Shaping a nanobody against a DUF4936 protein

The starting design was a nanobody modelled against a DUF4936 domain-containing protein from Betaproteobacteria. Its CDR1 loop lay between a target strand and helix, with CDR2 on the neighbouring sheet and CDR3 against the helix. All structures and changes in binding here were computed, not measured.

Target: MQTLFVYYKLPVTEHDKWRPQVEAFQNELRQKWSGLSTSLMQRPEATPEGIETWMEIYSHEKGVTQEIMDSIAALAIAHGLPPKRMAEFFIPLR

Starting nanobody: QVQLVESGGGLVQAEGSLRLSCLVSGDVVLIISMGWYRQAPGKQREFVARIMGFDRLEYADSVRGRFTISKDNSKKTLYLQMGSLQPEDTAVYYCRLRSSRDYWGQGTQVTVSS

The two are predicted to dock like this:
């Protein structure tokens, strides 16, 4: 029952460029994977240097499986998404 | 095709220092962790250090305070700065990239003489 958190940093000047691309990527994933939930969030404020931090969240009732992970990686390349995407799995509190 | 190439190994005297490099080539757009493992003769491969999400660094107890892991995203390179080296640090050091798949380099030999 793993939830995947993906985060990366972007200049504020690129916000409008990347937002529709990431939203389209997430929409394609939801169409491909029945029951996949996605979110796109950011830290409330950019750094003084003008750097935003975005967070993509992926969840599924049966967890983000290897097949879903493979799909996320492949589609991110195909959509030309921002590089250097860090990822981490979390599980429900036990 | 993702490839990892380690360099910087060699022979060094005890208490010496080395810096290992791992050059990452190919398209990698999802990174769970990047790190270093090592394998001494007759032993199983063991964790040394890694960089995880939210810029967290983790170290094996045996190297904490002596080794420093870092990365340079512009050069697509992961580093391991090894200080206060001891003969017990002698091993083949492997770079690992955890993405949707696991990637390993071929390894670089570090030999610490007494």
């Amino acid at each position: 029952m793993q939830t995947l958190f993906v985060y990366y940093k972007l200049p504020v000047t690129e916000h409008d460029k990347w937002r529709p691309q990431v939203e389209a990527f997430q929409n394609e994933l939801r169409q491909k994977w029945s029951g996949l939930s996605t979110s796109l969030m950011q830290r409330p404020e950019a750094t003084p240097e003008g750097i935003e931090t975005w967070m993509e969240i992926y969840s599924h009732e049966k967890g983000v499986t290897q097949e879903i992970m493979d799909s996320i990686a492949a589609l991110a390349i195909a959509h030309g998404l921002p590089p250097k995407r860090m990822a981490e799995f979390f599980i429900p509190l036990r | 095709q993702v490839q990892l190439v380690e360099s910087g190994g060699g022979l060094v005297q005890a208490e010496g220092s080395l810096r290992l490099s791992c050059l990452v080539s190919g398209d990698v757009v999802l990174i769970i962790s990047m790190g270093w493992y090592r394998q001494a003769p007759g032993k199983q491969r063991e964790f040394v250090a890694r960089i995880m999400g939210f810029d967290r660094l983790e170290y094996a107890d045996s190297v904490r305070g002596r080794f420093t892991i870092s990365k340079d995203n512009s050069k697509k390179t992961l580093y391991l700065q090894m200080g206060s080296l001891q003969p017990e640090d002698t091993a083949v050091y492997y770079c690992r990239l955890r993405s949707s798949r696991d990637y390993w380099g071929q390894g670089t030999q570090v030999t610490v003489s007494s």

Numbering runs sequentially along each chain. In CDR1, Ile31 formed backbone hydrogen bonds with the target's Arg85 and Ala87, while Val29 and Leu30 supplied hydrophobic contacts. Phe54 in CDR2 rested on target Tyr7. The nanobody's Arg56 and Arg101 made salt bridges to Glu88 and Asp70, respectively.

The first variant changed isoleucine 31 to phenylalanine and phenylalanine 54 to tryptophan, for a predicted gain. Phe31 kept the backbone bonds and a contact with target Met86. Trp54 gave up a backbone bond to Tyr7 but spread across the target's Tyr7, Tyr8, Lys9, Thr53 and Met86, which may suit its broader ring. Nearby, the nanobody's Ile32 reached target Ala87 and Phe89. The pair was carried forward as the current lead.

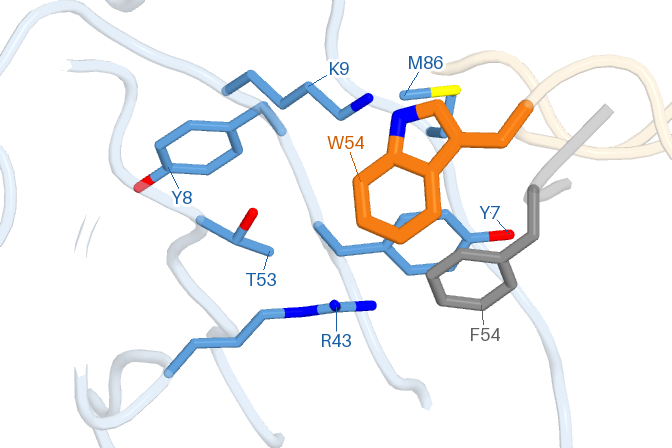
Phenylalanine 54 to tryptophan near target Tyr7, Lys9 and Met86, with the old side chain gray, the new one orange and target residues blue. In every panel, a dashed line is a polar contact in that particular model; the discussion ignores those that don't recur across predictions.

Leucine 30 to valine with phenylalanine 31 to lysine ranked far lower. No reliable binding arrangement emerged. Valine may have been too short to replace leucine against the target's Val6, Met69 and Ala87, and lysine put a charge where a ring had met Met86.

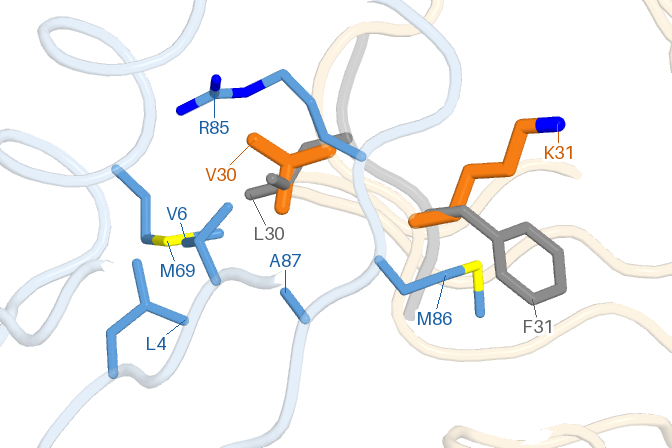
Leucine 30 to valine and phenylalanine 31 to lysine near target Met69, Arg85 and Met86.

Phenylalanine 31 to tryptophan and glycine 53 to leucine, in CDR2, brought a large predicted loss. The nanobody's placement became uncertain. Gly53 had only grazed target Tyr7 and Met86, so enlarging both residues could have crowded the area around Met86.

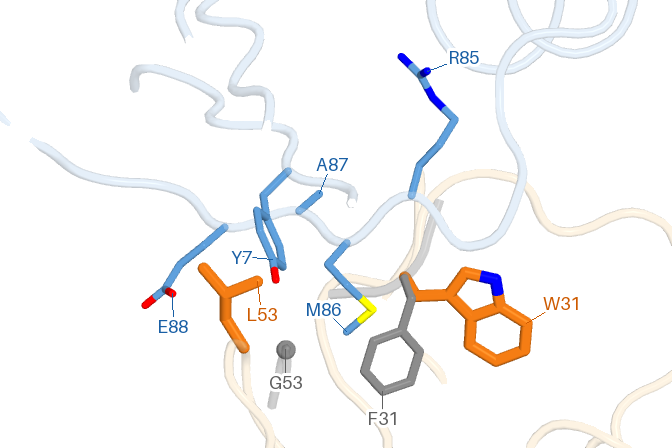
Phenylalanine 31 to tryptophan and glycine 53 to leucine near target Tyr7 and Met86.

With leucine 30 changed to methionine and phenylalanine 31 to tyrosine, the nanobody was predicted to bind much worse. There was no dependable model to inspect. Methionine is more flexible than leucine and tyrosine adds a polar hydroxyl, either of which might unsettle CDR1.

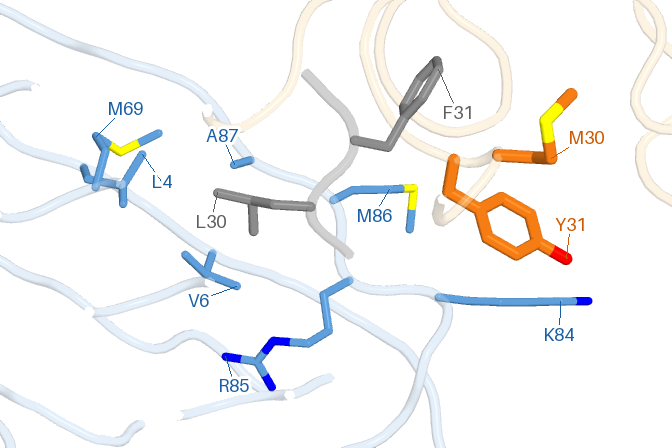
Leucine 30 to methionine and phenylalanine 31 to tyrosine near target Val6, Met69 and Met86.

In CDR3, serine 100 to asparagine and arginine 101 to lysine left the ranking about level. Asn100 kept a backbone bond with target Gln66, touched Met69 and Ala73, and added a hydrogen bond to Asp70. Lys101 preserved the salt bridge. The extra contacts brought no net benefit, and the current lead stayed.

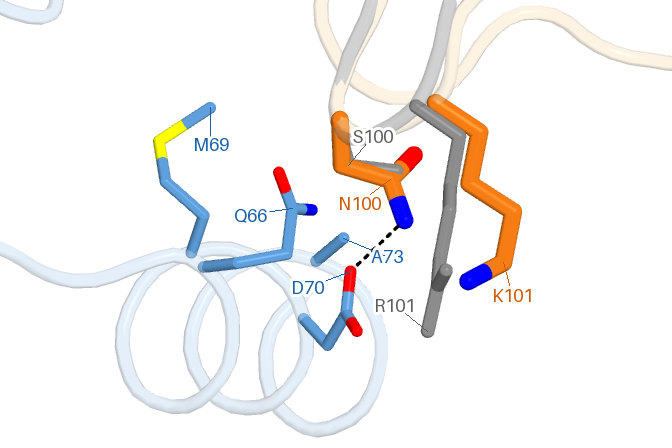
Serine 100 to asparagine and arginine 101 to lysine near target Gln66 and Asp70.

Phenylalanine 31 to arginine plus serine 100 to isoleucine was expected to hurt badly. The model gave no trustworthy complex. A positive charge close to target Arg85 could be unfavourable, as could a branched side chain beside the Gln66 bond.

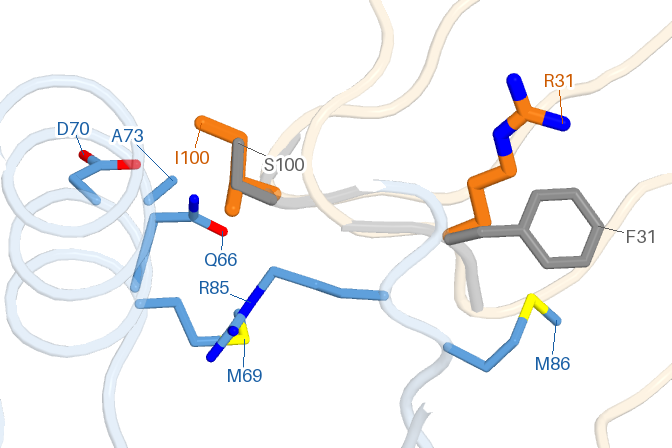
Phenylalanine 31 to arginine and serine 100 to isoleucine near target Arg85 and Gln66.

Pairing phenylalanine 31 to tyrosine with isoleucine 32 to valine produced a steep predicted loss. The binding position was again unresolved. Valine may have shortened the reach to target Ala87 and Phe89, but two poor variants sharing Tyr31 cast suspicion on its hydroxyl.

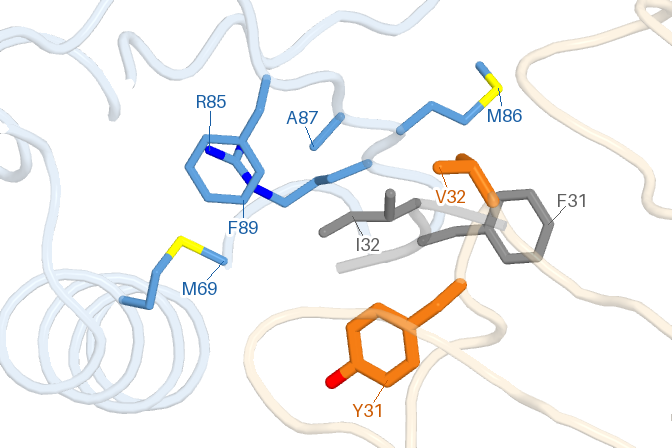
Phenylalanine 31 to tyrosine and isoleucine 32 to valine near target Met86, Ala87 and Phe89.

Phenylalanine 31 to valine and tryptophan 54 to phenylalanine ranked lower. Val31 retained the backbone bonds and the contact with target Met86, suggesting that a small hydrophobic residue could support this arrangement. Phe54 regained its bond to Tyr7 and touched Met55, but lost the target's Tyr8, Lys9, Thr53 and Met86. That narrower coverage may explain the decline.

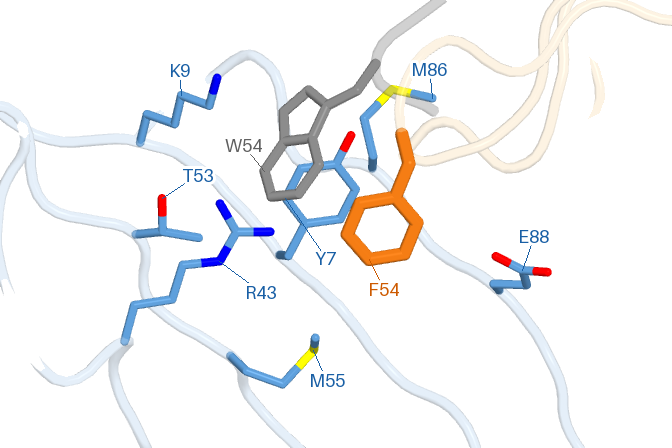
Tryptophan 54 to phenylalanine near target Tyr7, Lys9 and Met55.

Leucine 30 to phenylalanine together with serine 100 to alanine was predicted to bind better. Phe30 exchanged target Val6 for Leu4 while keeping Met69, Arg85 and Ala87, plausibly filling the space between helix and sheet more fully. Ala100 kept the Gln66 bond and touched Met69. The nanobody's Val29 recovered a backbone bond to Arg85 and its Asp27 met Ile77, although Trp54 lost two of its partners, Lys9 and Met86. This became the current lead.

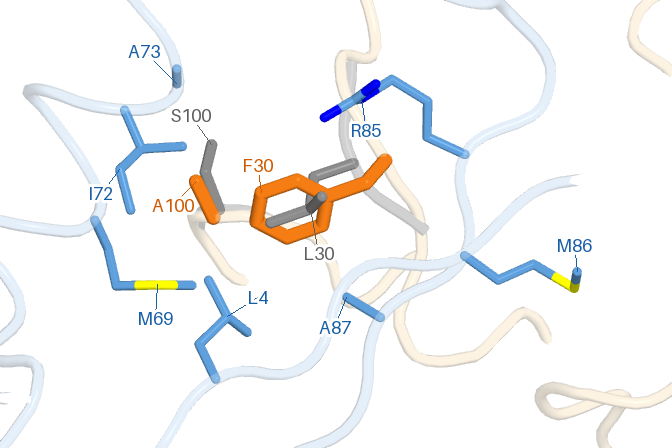
Leucine 30 to phenylalanine and serine 100 to alanine near target Leu4, Met69 and Ala87.

Arginine 56 to tyrosine, in CDR2, with alanine 100 back to serine gave a predicted gain. Tyr56 surrendered the salt bridge to target Glu88 and found no lasting partner, while Ser100 kept the Gln66 bond but left Met69. Those contacts do not explain the improvement. It may have come indirectly, since Trp54 regained the target's Tyr8, Lys9 and Met86 while losing Thr53. Both substitutions entered the current lead.

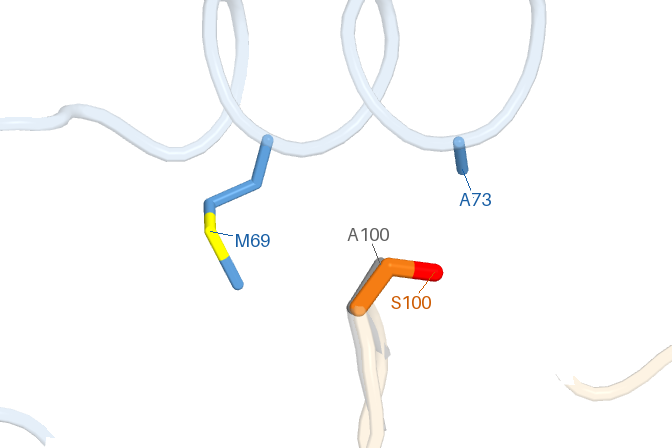
Alanine 100 to serine near target Met69 and Ala73.

Phenylalanine 31 to histidine and arginine 101 to lysine ranked much lower. The complex could not be modelled with confidence. Lys101 had earlier maintained the bridge to target Asp70, so the polar histidine ring beside Met86 was the likelier cause.

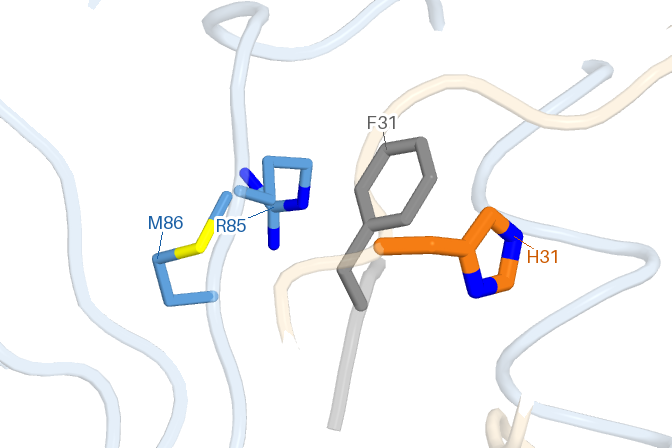
Phenylalanine 31 to histidine near target Arg85 and Met86.

Tryptophan 54 to phenylalanine, now with leucine 57 to isoleucine, was expected to hurt. Neither residue at 57 engaged the target consistently. Phe54 bonded to target Tyr7 and touched Glu88 but lacked tryptophan's spread over Tyr8, Lys9 and Met86, again pointing to the value of the larger ring.

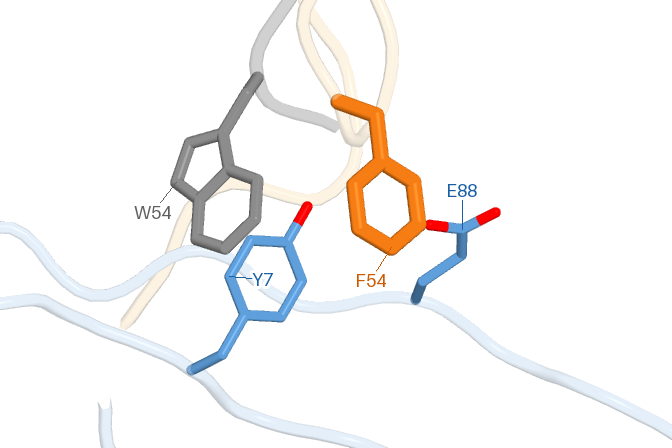
Tryptophan 54 to phenylalanine near target Tyr7 and Glu88.

Phenylalanine 30 to leucine with isoleucine 32 to phenylalanine gave a large predicted loss. No convincing placement was found. Leu30 had been accommodated in earlier designs, which suggests that Phe32 was too bulky for the spot beside target Ala87 and Phe89.

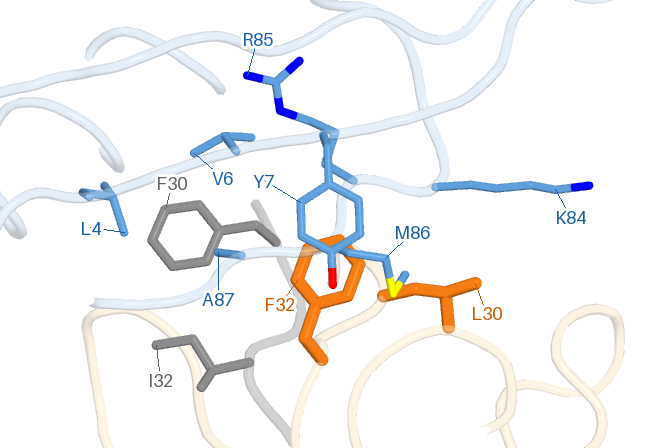
Phenylalanine 30 to leucine and isoleucine 32 to phenylalanine near target Leu4, Val6 and Ala87.

Changing aspartate 27 to glycine and glycine 53 to aspartate was predicted to make binding far worse. Gly27, in CDR1, lost the contact with target Ile77. Asp53 formed a hydrogen bond to Tyr7 but sat close to the target's Glu88, and repulsion between the two acids may have outweighed that bond.

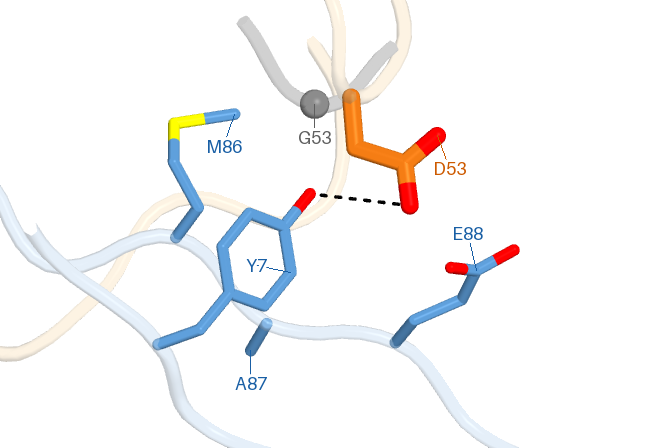
Glycine 53 to aspartate near target Tyr7 and Glu88.

Valine 29 to isoleucine and phenylalanine 30 to methionine ranked far lower. Ile29 still touched target Ala73, Ile77 and Arg85 but lost Ala76 and the backbone bond. Met30 traded Leu4 and Arg85 for Ile72, and the nanobody's Asp27 left Ile77. Even these hydrophobic replacements seemed to seat the loop less well.

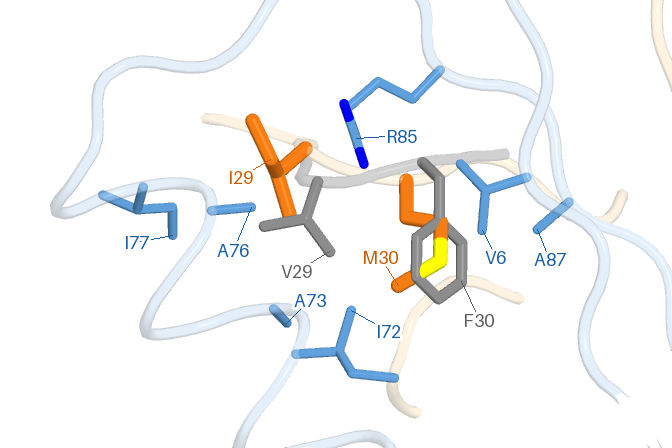
Valine 29 to isoleucine and phenylalanine 30 to methionine near target Ile72, Ala76 and Arg85.

Serine 99 to phenylalanine and serine 100 to phenylalanine were expected to hurt severely. The resulting complex was too uncertain to interpret. The serines had supplied only a light touch on target Met69 and the Gln66 bond, and two rings may not have fitted against the helix.

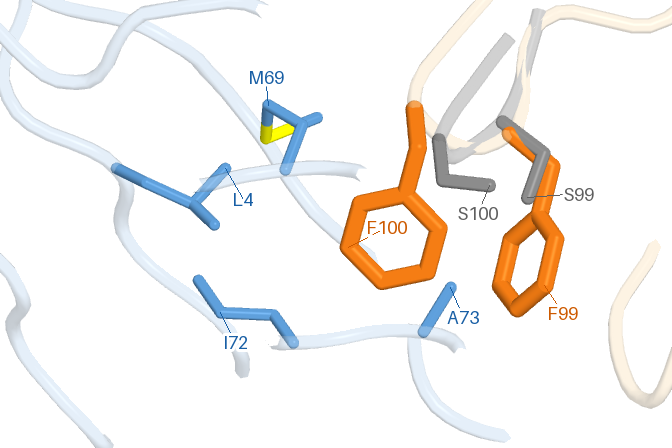
Serines 99 and 100 to phenylalanine near target Met69, Ile72 and Ala73.

The best design overall was the variant that introduced Tyr56, which also carried Phe30, Phe31 and Trp54. It ranked far higher than the start, and its interface was predicted with confidence.

Final nanobody: QVQLVESGGGLVQAEGSLRLSCLVSGDVVFFISMGWYRQAPGKQREFVARIMGWDYLEYADSVRGRFTISKDNSKKTLYLQMGSLQPEDTAVYYCRLRSSRDYWGQGTQVTVSS

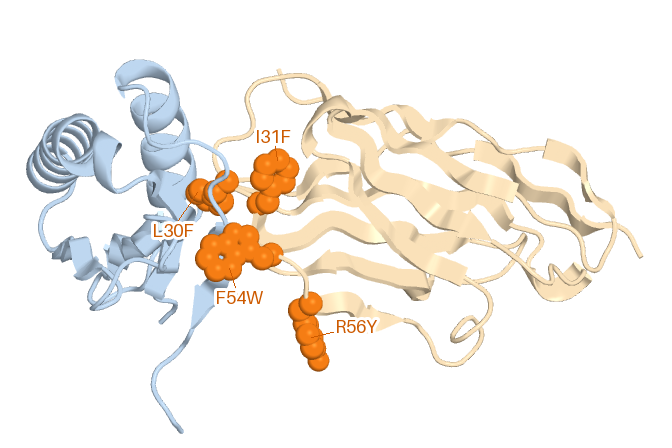
The final complex, with the target pale blue, the nanobody pale orange and side chains that differ from the start as orange spheres.

For this target, the predictions favour a closely fitted hydrophobic CDR1: valine at 29 against the helix, phenylalanine at 30 reaching target Leu4 and Met69, and isoleucine at 32 beside Phe89. Position 31 bonds through its backbone to target Arg85 and Ala87 and appears to need a nonpolar side chain no larger than phenylalanine. CDR2 did best with tryptophan at 54 across the sheet, and could forgo the salt bridge at 56. CDR3 suited a small or modest polar residue at 100 and a positive charge at 101 facing target Asp70.

The predictions argue against polar, charged or oversized residues at 31, an acid at 53, and added bulk at 32, 53, 99 or 100. Since every substitution came with a partner, these preferences remain inferences.